The target is a threonine–tRNA ligase from Flavonifractor, possibly only one domain of it; such enzymes attach threonine to its matching tRNA. The site is a chemical mixture. F21, W24, L25 and P27 offer a greasy, partly aromatic surface, with I10 on a neighbouring helix. Around this patch sit charges of both signs: E7, E58, E76 and D78 are acidic, while K31, R56 and R123 are basic. A binder therefore has to bury oily side chains while placing each charge beside an opposite one.

Target sequence: MVFGSIERFIGVITEHFAGAFPTWLSPVQVKILTITERADEYAKKVAAALNAQGFRVELDLRNEKIGKKIREAQLEKDPYMLVLGDKEAESGQVAVRHRADGDLGVMSLDAFTAQLKELVDSRSIK

The starting design was a minibinder whose two helices both touched the site. Helix 1 supplied mainly oily and aromatic side chains, and helix 2 combined oily residues with charged ones.

Starting binder sequence: GSEEEVRRILREILYDFEEYLMELFEKYLEARRKGSPKEKKIERMLVYVIYLMRKVRRALEELD

The predicted pose of the binder on its target:
Amino acid sequence: MVFGSIERFIGVITEHFAGAFPTWLSPVQVKILTITERADEYAKKVAAALNAQGFRVELDLRNEKIGKKIREAQLEKDPYMLVLGDKEAESGQVAVRHRADGDLGVMSLDAFTAQLKELVDSRSIK
Amino acid sequence: GSEEEVRRILREILYDFEEYLMELFEKYLEARRKGSPKEKKIERMLVYVIYLMRKVRRALEELD
Repeated sequence: MVFGSIERFIGVITEHFAGAFPTWLSPVQVKILTITERADEYAKKVAAALNAQGFRVELDLRNEKIGKKIREAQLEKDPYMLVLGDKEAESGQVAVRHRADGDLGVMSLDAFTAQLKELVDSRSIK
Repeated sequence: GSEEEVRRILREILYDFEEYLMELFEKYLEARRKGSPKEKKIERMLVYVIYLMRKVRRALEELD
């Protein structure tokens, strides 16, 4: 039994609020948030692409303000959020937020997917 | 009242999940060290327990 690793893991959870687990252990790894319903079809394509690679994702397509969607995803401790509006849908890009690092900017879906895959495969604590 | 009883039960469930999570993580680390094919199955169990714990915490928050 690796005693020190277990205590560090539990200690981090206790100190940082229960439920803020690393991405590789998160029940929802990426929350996909649409700004308007015009981005819904793009959001579904993004979700399908990520699901096909084995990532756990959820869509938030509600007719709701984007700020509330972001706040609720942060309360769930979802590590990554993709904010998708008209520009993202037209360009095939994603606006990426991390629960702790905040706004990570806009990048291609392929670039995001590669970064996410490396993070999960390496069992990163992020 | 009955709301207080529900809170007590939910806290007990959460505590039981936390203990189980610790046990599962120990088994995960052993499986990883041994290169056991069980590693992926235990990882999926960890993810599922964490999912359930989030639901219990949400229910507790709604009572407060």

Nothing here was tested at the bench: the structures and the effects on binding alike are a model's computed predictions. Each variant was compared with the working design, meaning the best one so far.

## Variant 1: F25Q and E43L

The substitutions F25Q, on helix 1, and E43L, on helix 2, came with a large fall in predicted affinity. In the starting design, binder F25 sat against target I6 and F9, while binder E43 touched W24 and formed a salt bridge with R123. The model gave no dependable placement for the variant, so its new contacts could not be read. A likely reason is that glutamine suited the oily I6 and F9 poorly, while leucine could not pair with R123. The two effects were not separated, and the starting design remained the working design.

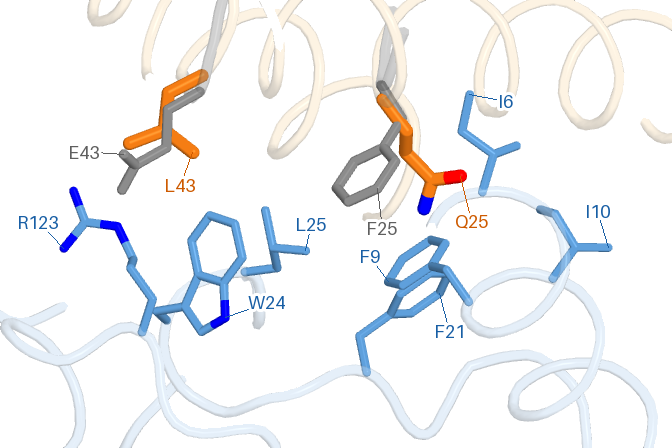
Close-up of F25Q and E43L laid onto the earlier design's pose, with the old side chains gray, the new ones orange and target residues including I6, F9, W24 and R123 blue. Each close-up shows one of several predicted models, with close polar atoms joined by dashes; the description keeps to bonds found in a majority of the models.

## Variant 2: L21I and L29V

With L21I and L29V, both on helix 1, predicted affinity held about level. Binder I21 kept the contact with target F21 that L21 had made. V29 touched F9, where L29 had touched I6. The pose shifted somewhat: F25 lost I6, and R54 lost its side-chain hydrogen bond to the backbone of E76 and came near the like-charged K31. The level result probably reflects how mild both swaps were, one oily side chain for another. Neither was carried forward.

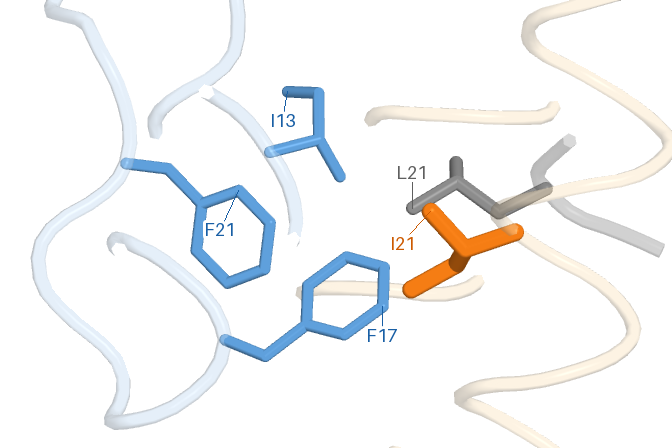
Close-up of L21I beside target residues I13, F17 and F21.

## Variant 3: E43K and Y51F

E43K and Y51F, both on helix 2, brought a steep drop in predicted affinity. Binder E43 had contacted W24 and paired with R123; binder Y51 had rested on P27. No trustworthy pose was returned. Lysine at 43 would bring a positive charge towards the positive R123, which plausibly hurt. Y51F removed only a hydroxyl, but the pairing left its own effect unknown. The working design stood.

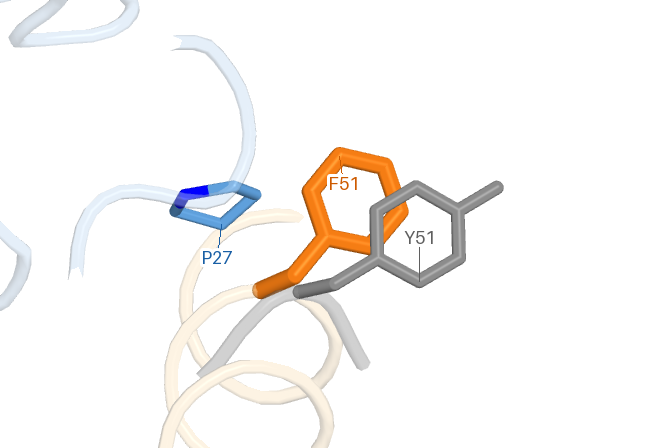
Close-up of Y51F laid onto the earlier design's pose, beside target residue P27.

## Variant 4: E26Q and V47A

Substituting E26Q on helix 1 and V47A on helix 2 made the modelled interface much worse. Before the change, binder E26 lay against target I6, and binder V47 touched L25 and R56. Neither replacement could be placed with confidence. Alanine is smaller than valine and may have covered less of L25, though E26Q could have contributed as well. Both substitutions were dropped.

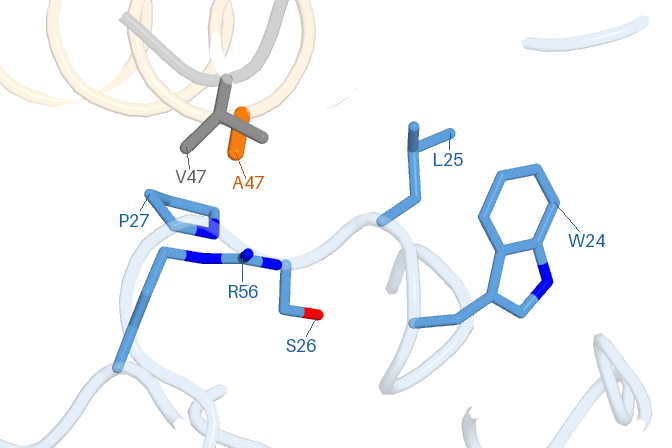
Close-up of V47A beside target residues W24, L25, S26, P27 and R56.

## Variant 5: E43G and V47S

E43G and V47S, one helical turn apart on helix 2, cost a great deal of predicted affinity. The working design had E43 against W24 and bridged to R123, with V47 on L25 and R56. The variant's pose was again unreliable. Glycine has no side chain to make either E43 contact, and serine is smaller and more polar than valine; those losses together offer a reasonable explanation. The working design was kept.

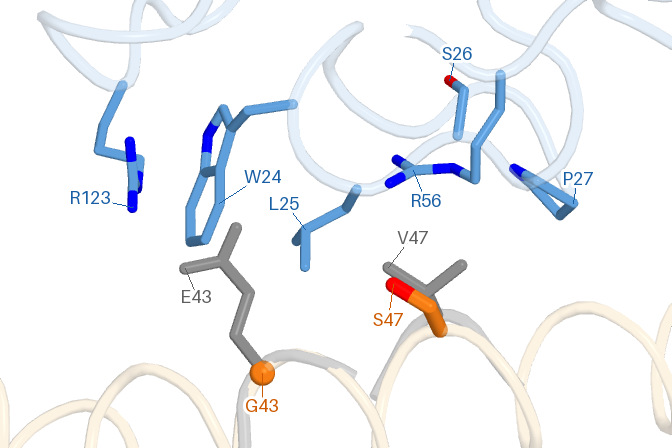
Close-up of V47S and E43G laid onto the earlier design's pose, beside target residues including W24, L25, R56 and R123.

## Variant 6: L29E and V47E

Here L29E on helix 1 joined V47E on helix 2, and the modelled interface deteriorated badly. Binder L29 had touched I6, and V47 had touched L25 and R56. The model did not settle on a pose. Two negative charges had replaced two oily side chains, and glutamate is a poor match for I6 or L25. R56 might have offered position 47 an opposite charge, but any such benefit did not rescue the pair. Neither substitution was retained.

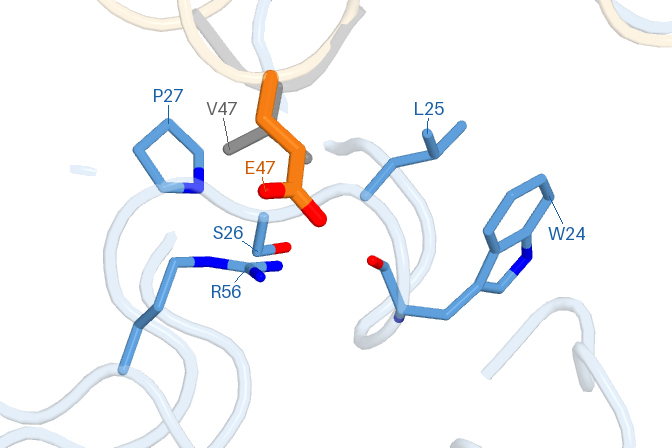
Close-up of V47E laid onto the earlier design's pose, beside target residues W24, L25, S26, P27 and R56.

## Variant 7: E43R and R57H

E43R and R57H, both on helix 2, sent predicted affinity sharply down. This time the contacts could be read, although the pose had shifted. Binder R43 still touched W24, but the salt bridge to R123 was gone, and the new arginine sat near the like charges of R56 and R123. H57 touched F17 and A18, where R57 had touched A18 alone. Charge repulsion at position 43 is the likeliest reason, with R57H not excluded. The working design did not change.

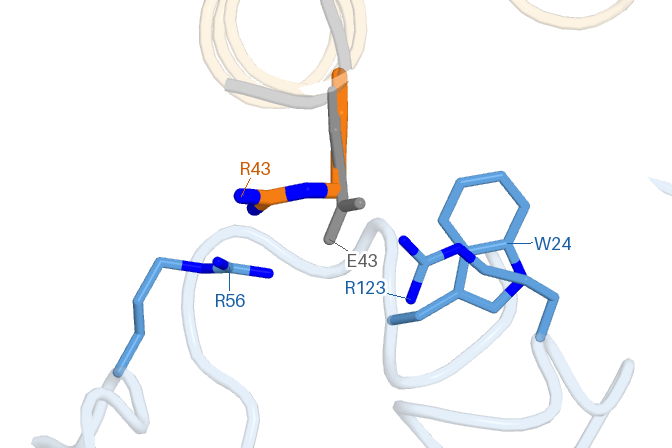
Close-up of E43R beside target residues W24, R56 and R123.

## Variant 8: V47W and I50P

V47W and I50P, close together on helix 2, gave a large loss of predicted affinity. Binder V47 had covered L25 and R56, while I50 had sat against F21 and P27. Their replacements had no reliable placement. Proline commonly disrupts a helix when placed within it, which could have disturbed the whole surface; tryptophan's bulk may also have fitted badly. The pair could not be untangled, and neither change went forward.

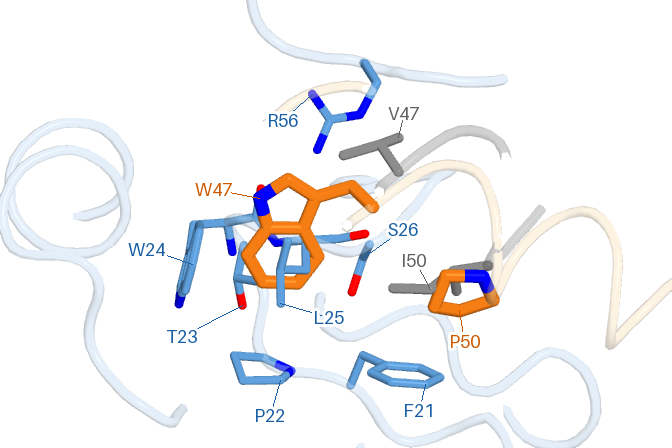
Close-up of V47W and I50P laid onto the earlier design's pose, beside target residues including F21, W24, L25 and R56.

## Variant 9: V47L and Y51E

The substitutions V47L and Y51E, again on helix 2, left the modelled interface far poorer. In the working design, V47 met L25 and R56, and Y51 met P27. No pose could be trusted for the variant. Glutamate put a charge where an aromatic ring had faced the oily P27, a plausible cause. V47L was a much gentler change, but its share was not isolated. The starting design was still the working design.

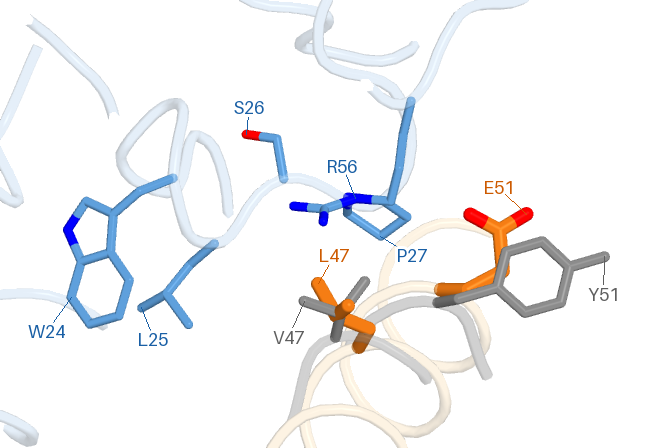
Close-up of V47L and Y51E beside target residues W24, L25, S26, P27 and R56.

## Variant 10: M22I and Y51A

With M22I on helix 1 and Y51A on helix 2, predicted affinity rose. Binder I22 kept M22's contact with target I10, and A51 kept Y51's contact with P27 despite being much smaller. Elsewhere, the unchanged L21 gained contacts with F9 and I13. Trimming the tyrosine may have let the helices settle closer to the target, but M22I came with it and the credit stays shared. Both substitutions were carried forward, and this variant became the working design.

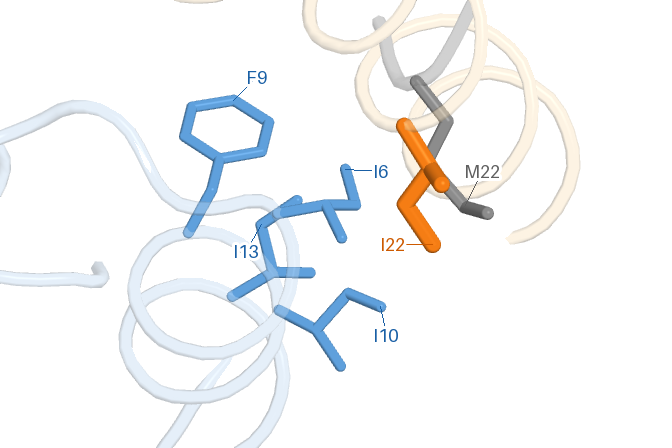
Close-up of M22I beside target residues I6, F9, I10 and I13.

## Variant 11: L29H and V47F

L29H on helix 1 and V47F on helix 2 were followed by a severe fall in predicted affinity. In the new working design, binder L29 touched G4 and I6, and V47 still touched L25 and R56. The variant had no dependable pose. Histidine is more polar than leucine, and phenylalanine is bulkier than valine, so either could have fitted poorly. The contacts did not show which mattered more. The working design kept L29 and V47.

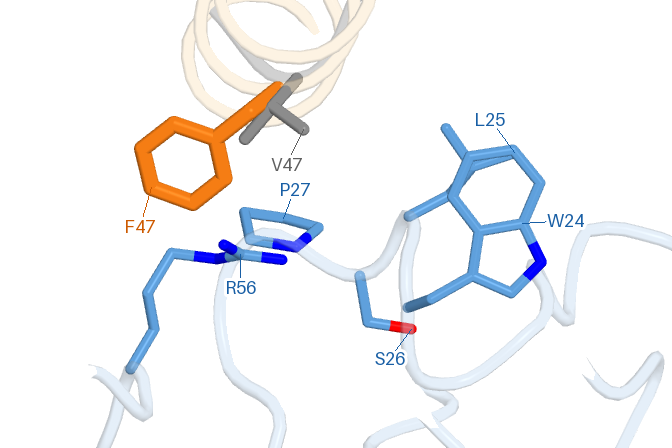
Close-up of V47F beside target residues W24, L25, S26, P27 and R56.

## Variant 12: E26R and E61R

E26R on helix 1 and E61R on helix 2 improved the modelled interface. Binder E26 had rested on I6; R26 instead touched E7 and formed a salt bridge with it. E61 had made no steady contact, whereas the side chain of R61 hydrogen-bonded to the backbone of L75, touched L75 and bridged to E76. The pose shifted, bringing V47 onto P27 and R54 onto V28, while L21 lost F9 and R54 lost P27 and its hydrogen bond to the backbone of E76. Replacing negative charges with positive ones near acidic residues probably explains the gain, though the two arginines were not tested apart. Both were carried forward in a new working design.

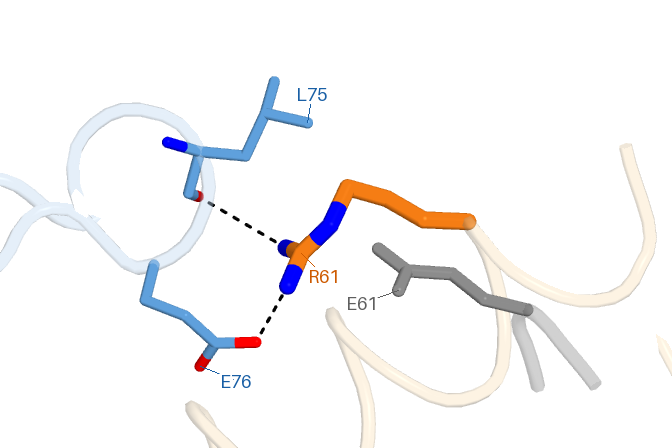
Close-up of E61R beside target residues L75 and E76.

## Variant 13: L46H and R61K

L46H and R61K, both on helix 2, drove predicted affinity down by a large margin. Binder L46 had lain against L25, and R61 had made the contacts with L75 and E76 just described. The model could not place either replacement reliably. Lysine kept the positive charge at 61, so the loss of an oily side chain beside L25 seems the simpler explanation, but it remains unproven. L46 and R61 stayed.

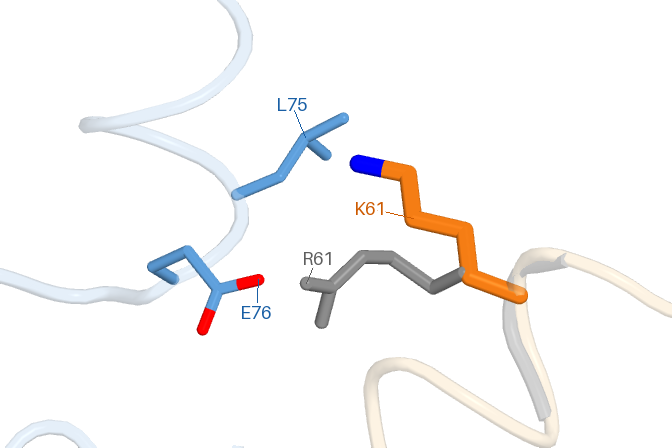
Close-up of R61K laid onto the earlier design's pose, beside target residues L75 and E76.

## Variant 14: R26K and R61H

R26K on helix 1 and R61H on helix 2 lowered predicted affinity clearly, though less drastically than many earlier pairs. Binder K26 touched I6 and no longer showed the salt bridge that R26 had made with E7. H61 made no steady contact, so the links to L75 and E76 vanished too. The loss of both charge pairings is a sensible reason for the decline. Both arginines were kept.

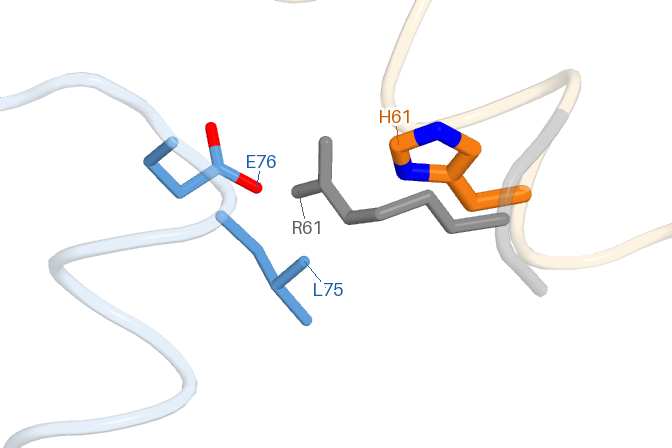
Close-up of R61H beside target residues L75 and E76.

## Variant 15: L29S and R54H

L29S on helix 1 and R54H on helix 2 made the modelled interface plainly worse. Binder L29 no longer had a steady contact in the working design, and S29 made only a marginal one with I6. The larger change was at 54. R54 had touched V28 and E76 and formed salt bridges with E58, E76 and D78, despite lying near the like-charged K31; H54 touched only P27. F25 gained L25, while V47 lost P27. Losing R54's salt bridges is the likely reason, with some doubt left by L29S. The working design was unchanged.

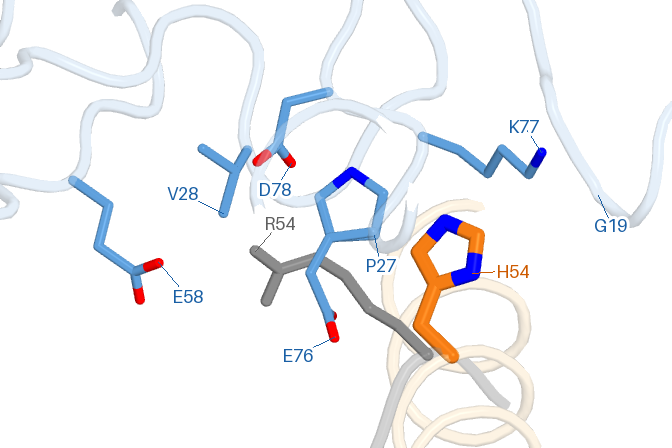
Close-up of R54H beside target residues including P27, V28, E58, E76 and D78.

## Variant 16: R26M and I50E

Pairing R26M on helix 1 with I50E on helix 2 produced a large drop in predicted affinity. Binder R26 had bridged to E7, and I50 had been surrounded by F21, L25 and P27. No firm pose emerged. Glutamate would have put a negative charge among those oily residues, while methionine could not replace the salt bridge. Either loss could have mattered, and neither substitution was adopted.

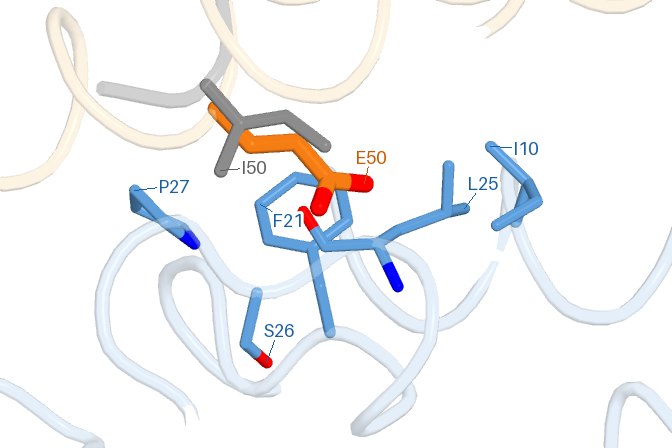
Close-up of I50E laid onto the earlier design's pose, beside target residues I10, F21, L25, S26 and P27.

## Variant 17: A51V and R58Y

A51V and R58Y, both on helix 2, were accompanied by a steep decline in predicted affinity. Binder A51 had touched P27, and R58 had formed a salt bridge with E76. The variant could not be placed with confidence. Tyrosine lacks the positive charge that had paired with E76, and valine is bulkier than alanine; the result did not divide the blame. A51 and R58 remained.

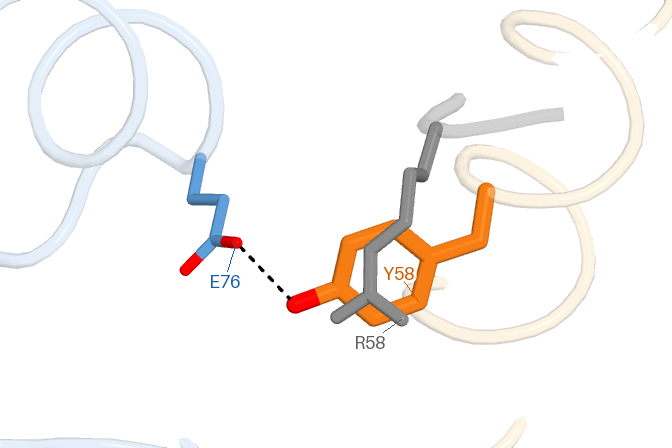
Close-up of R58Y beside target residue E76.

## Variant 18: L29G and I50V

L29G on helix 1 and I50V on helix 2 reduced predicted affinity plainly. Position 29 had no steady target contact before or after. Binder V50 kept F21 and P27 but lost L25, while M53 gained F21. Valine's smaller side chain may explain the lost contact, but glycine can also loosen a helix, so the cause stayed open. The working design was retained.

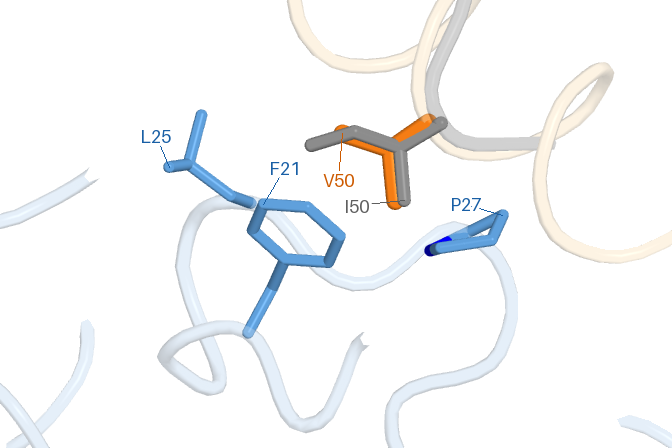
Close-up of I50V beside target residues F21, L25 and P27.

## The final design

The best design was the one reached with variant 12. It carried M22I, E26R, Y51A and E61R, and its predicted affinity was far above that of the starting design.

Final binder sequence: GSEEEVRRILREILYDFEEYLIELFRKYLEARRKGSPKEKKIERMLVYVIALMRKVRRALRELD

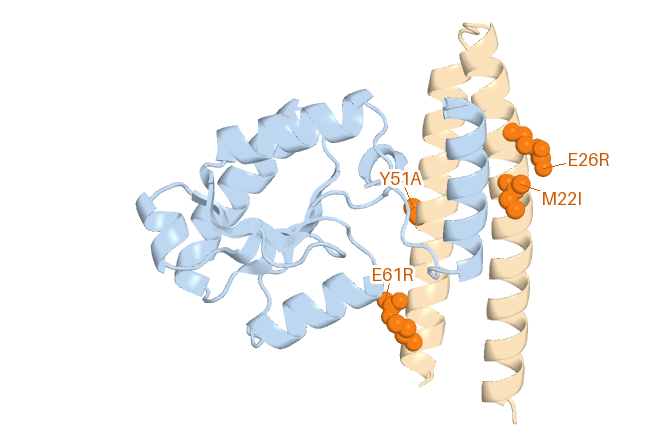
The whole final complex, with the target pale blue, the binder pale orange and the side chains that differ from the start shown as orange spheres.

## What this target wants from a binder

The predictions favored an oily core on helix 2, bordered by well-matched charges. I50 sat against F21, L25 and P27, and proline, glutamate and valine there all accompanied losses, the valine pair's being smaller. V47 faced L25, P27 and R56. Six replacements, from small to bulky and from oily to charged, came with large falls, so keeping valine is the safest reading, although every one had a partner substitution. L46 against L25 also looked best left oily, on the strength of one paired test.

Position 51, facing P27, appeared to favor a small side chain: alanine was part of an improvement, while phenylalanine, glutamate and valine appeared in poor pairs. On helix 1, F25 met I10 and W24, and its one polar replacement, also paired, did badly. Position 22 accepted isoleucine within an improved pair. Position 29 was less clear. Valine was part of a level result, and polar residues or glycine were part of losses, yet the final design showed no steady contact there.

For charge, the model favored a negative residue at 43, where glutamate touched W24 and bridged to R123; leucine, lysine, glycine and arginine all came in pairs with large losses. It favored arginine at 26 facing E7, at 61 facing L75 and E76, and at 54 facing E58, E76 and D78. Lysine looked like a weak stand-in at 26 and 61, but never in isolation. R58 also paired with E76 and seemed worth keeping.

The things to avoid, on these predictions, are charges buried against F21, L25 and P27, proline within helix 2, and positive side chains near R123. Binder R32 still lay close to R123 in the final design, a possible weakness that no variant examined.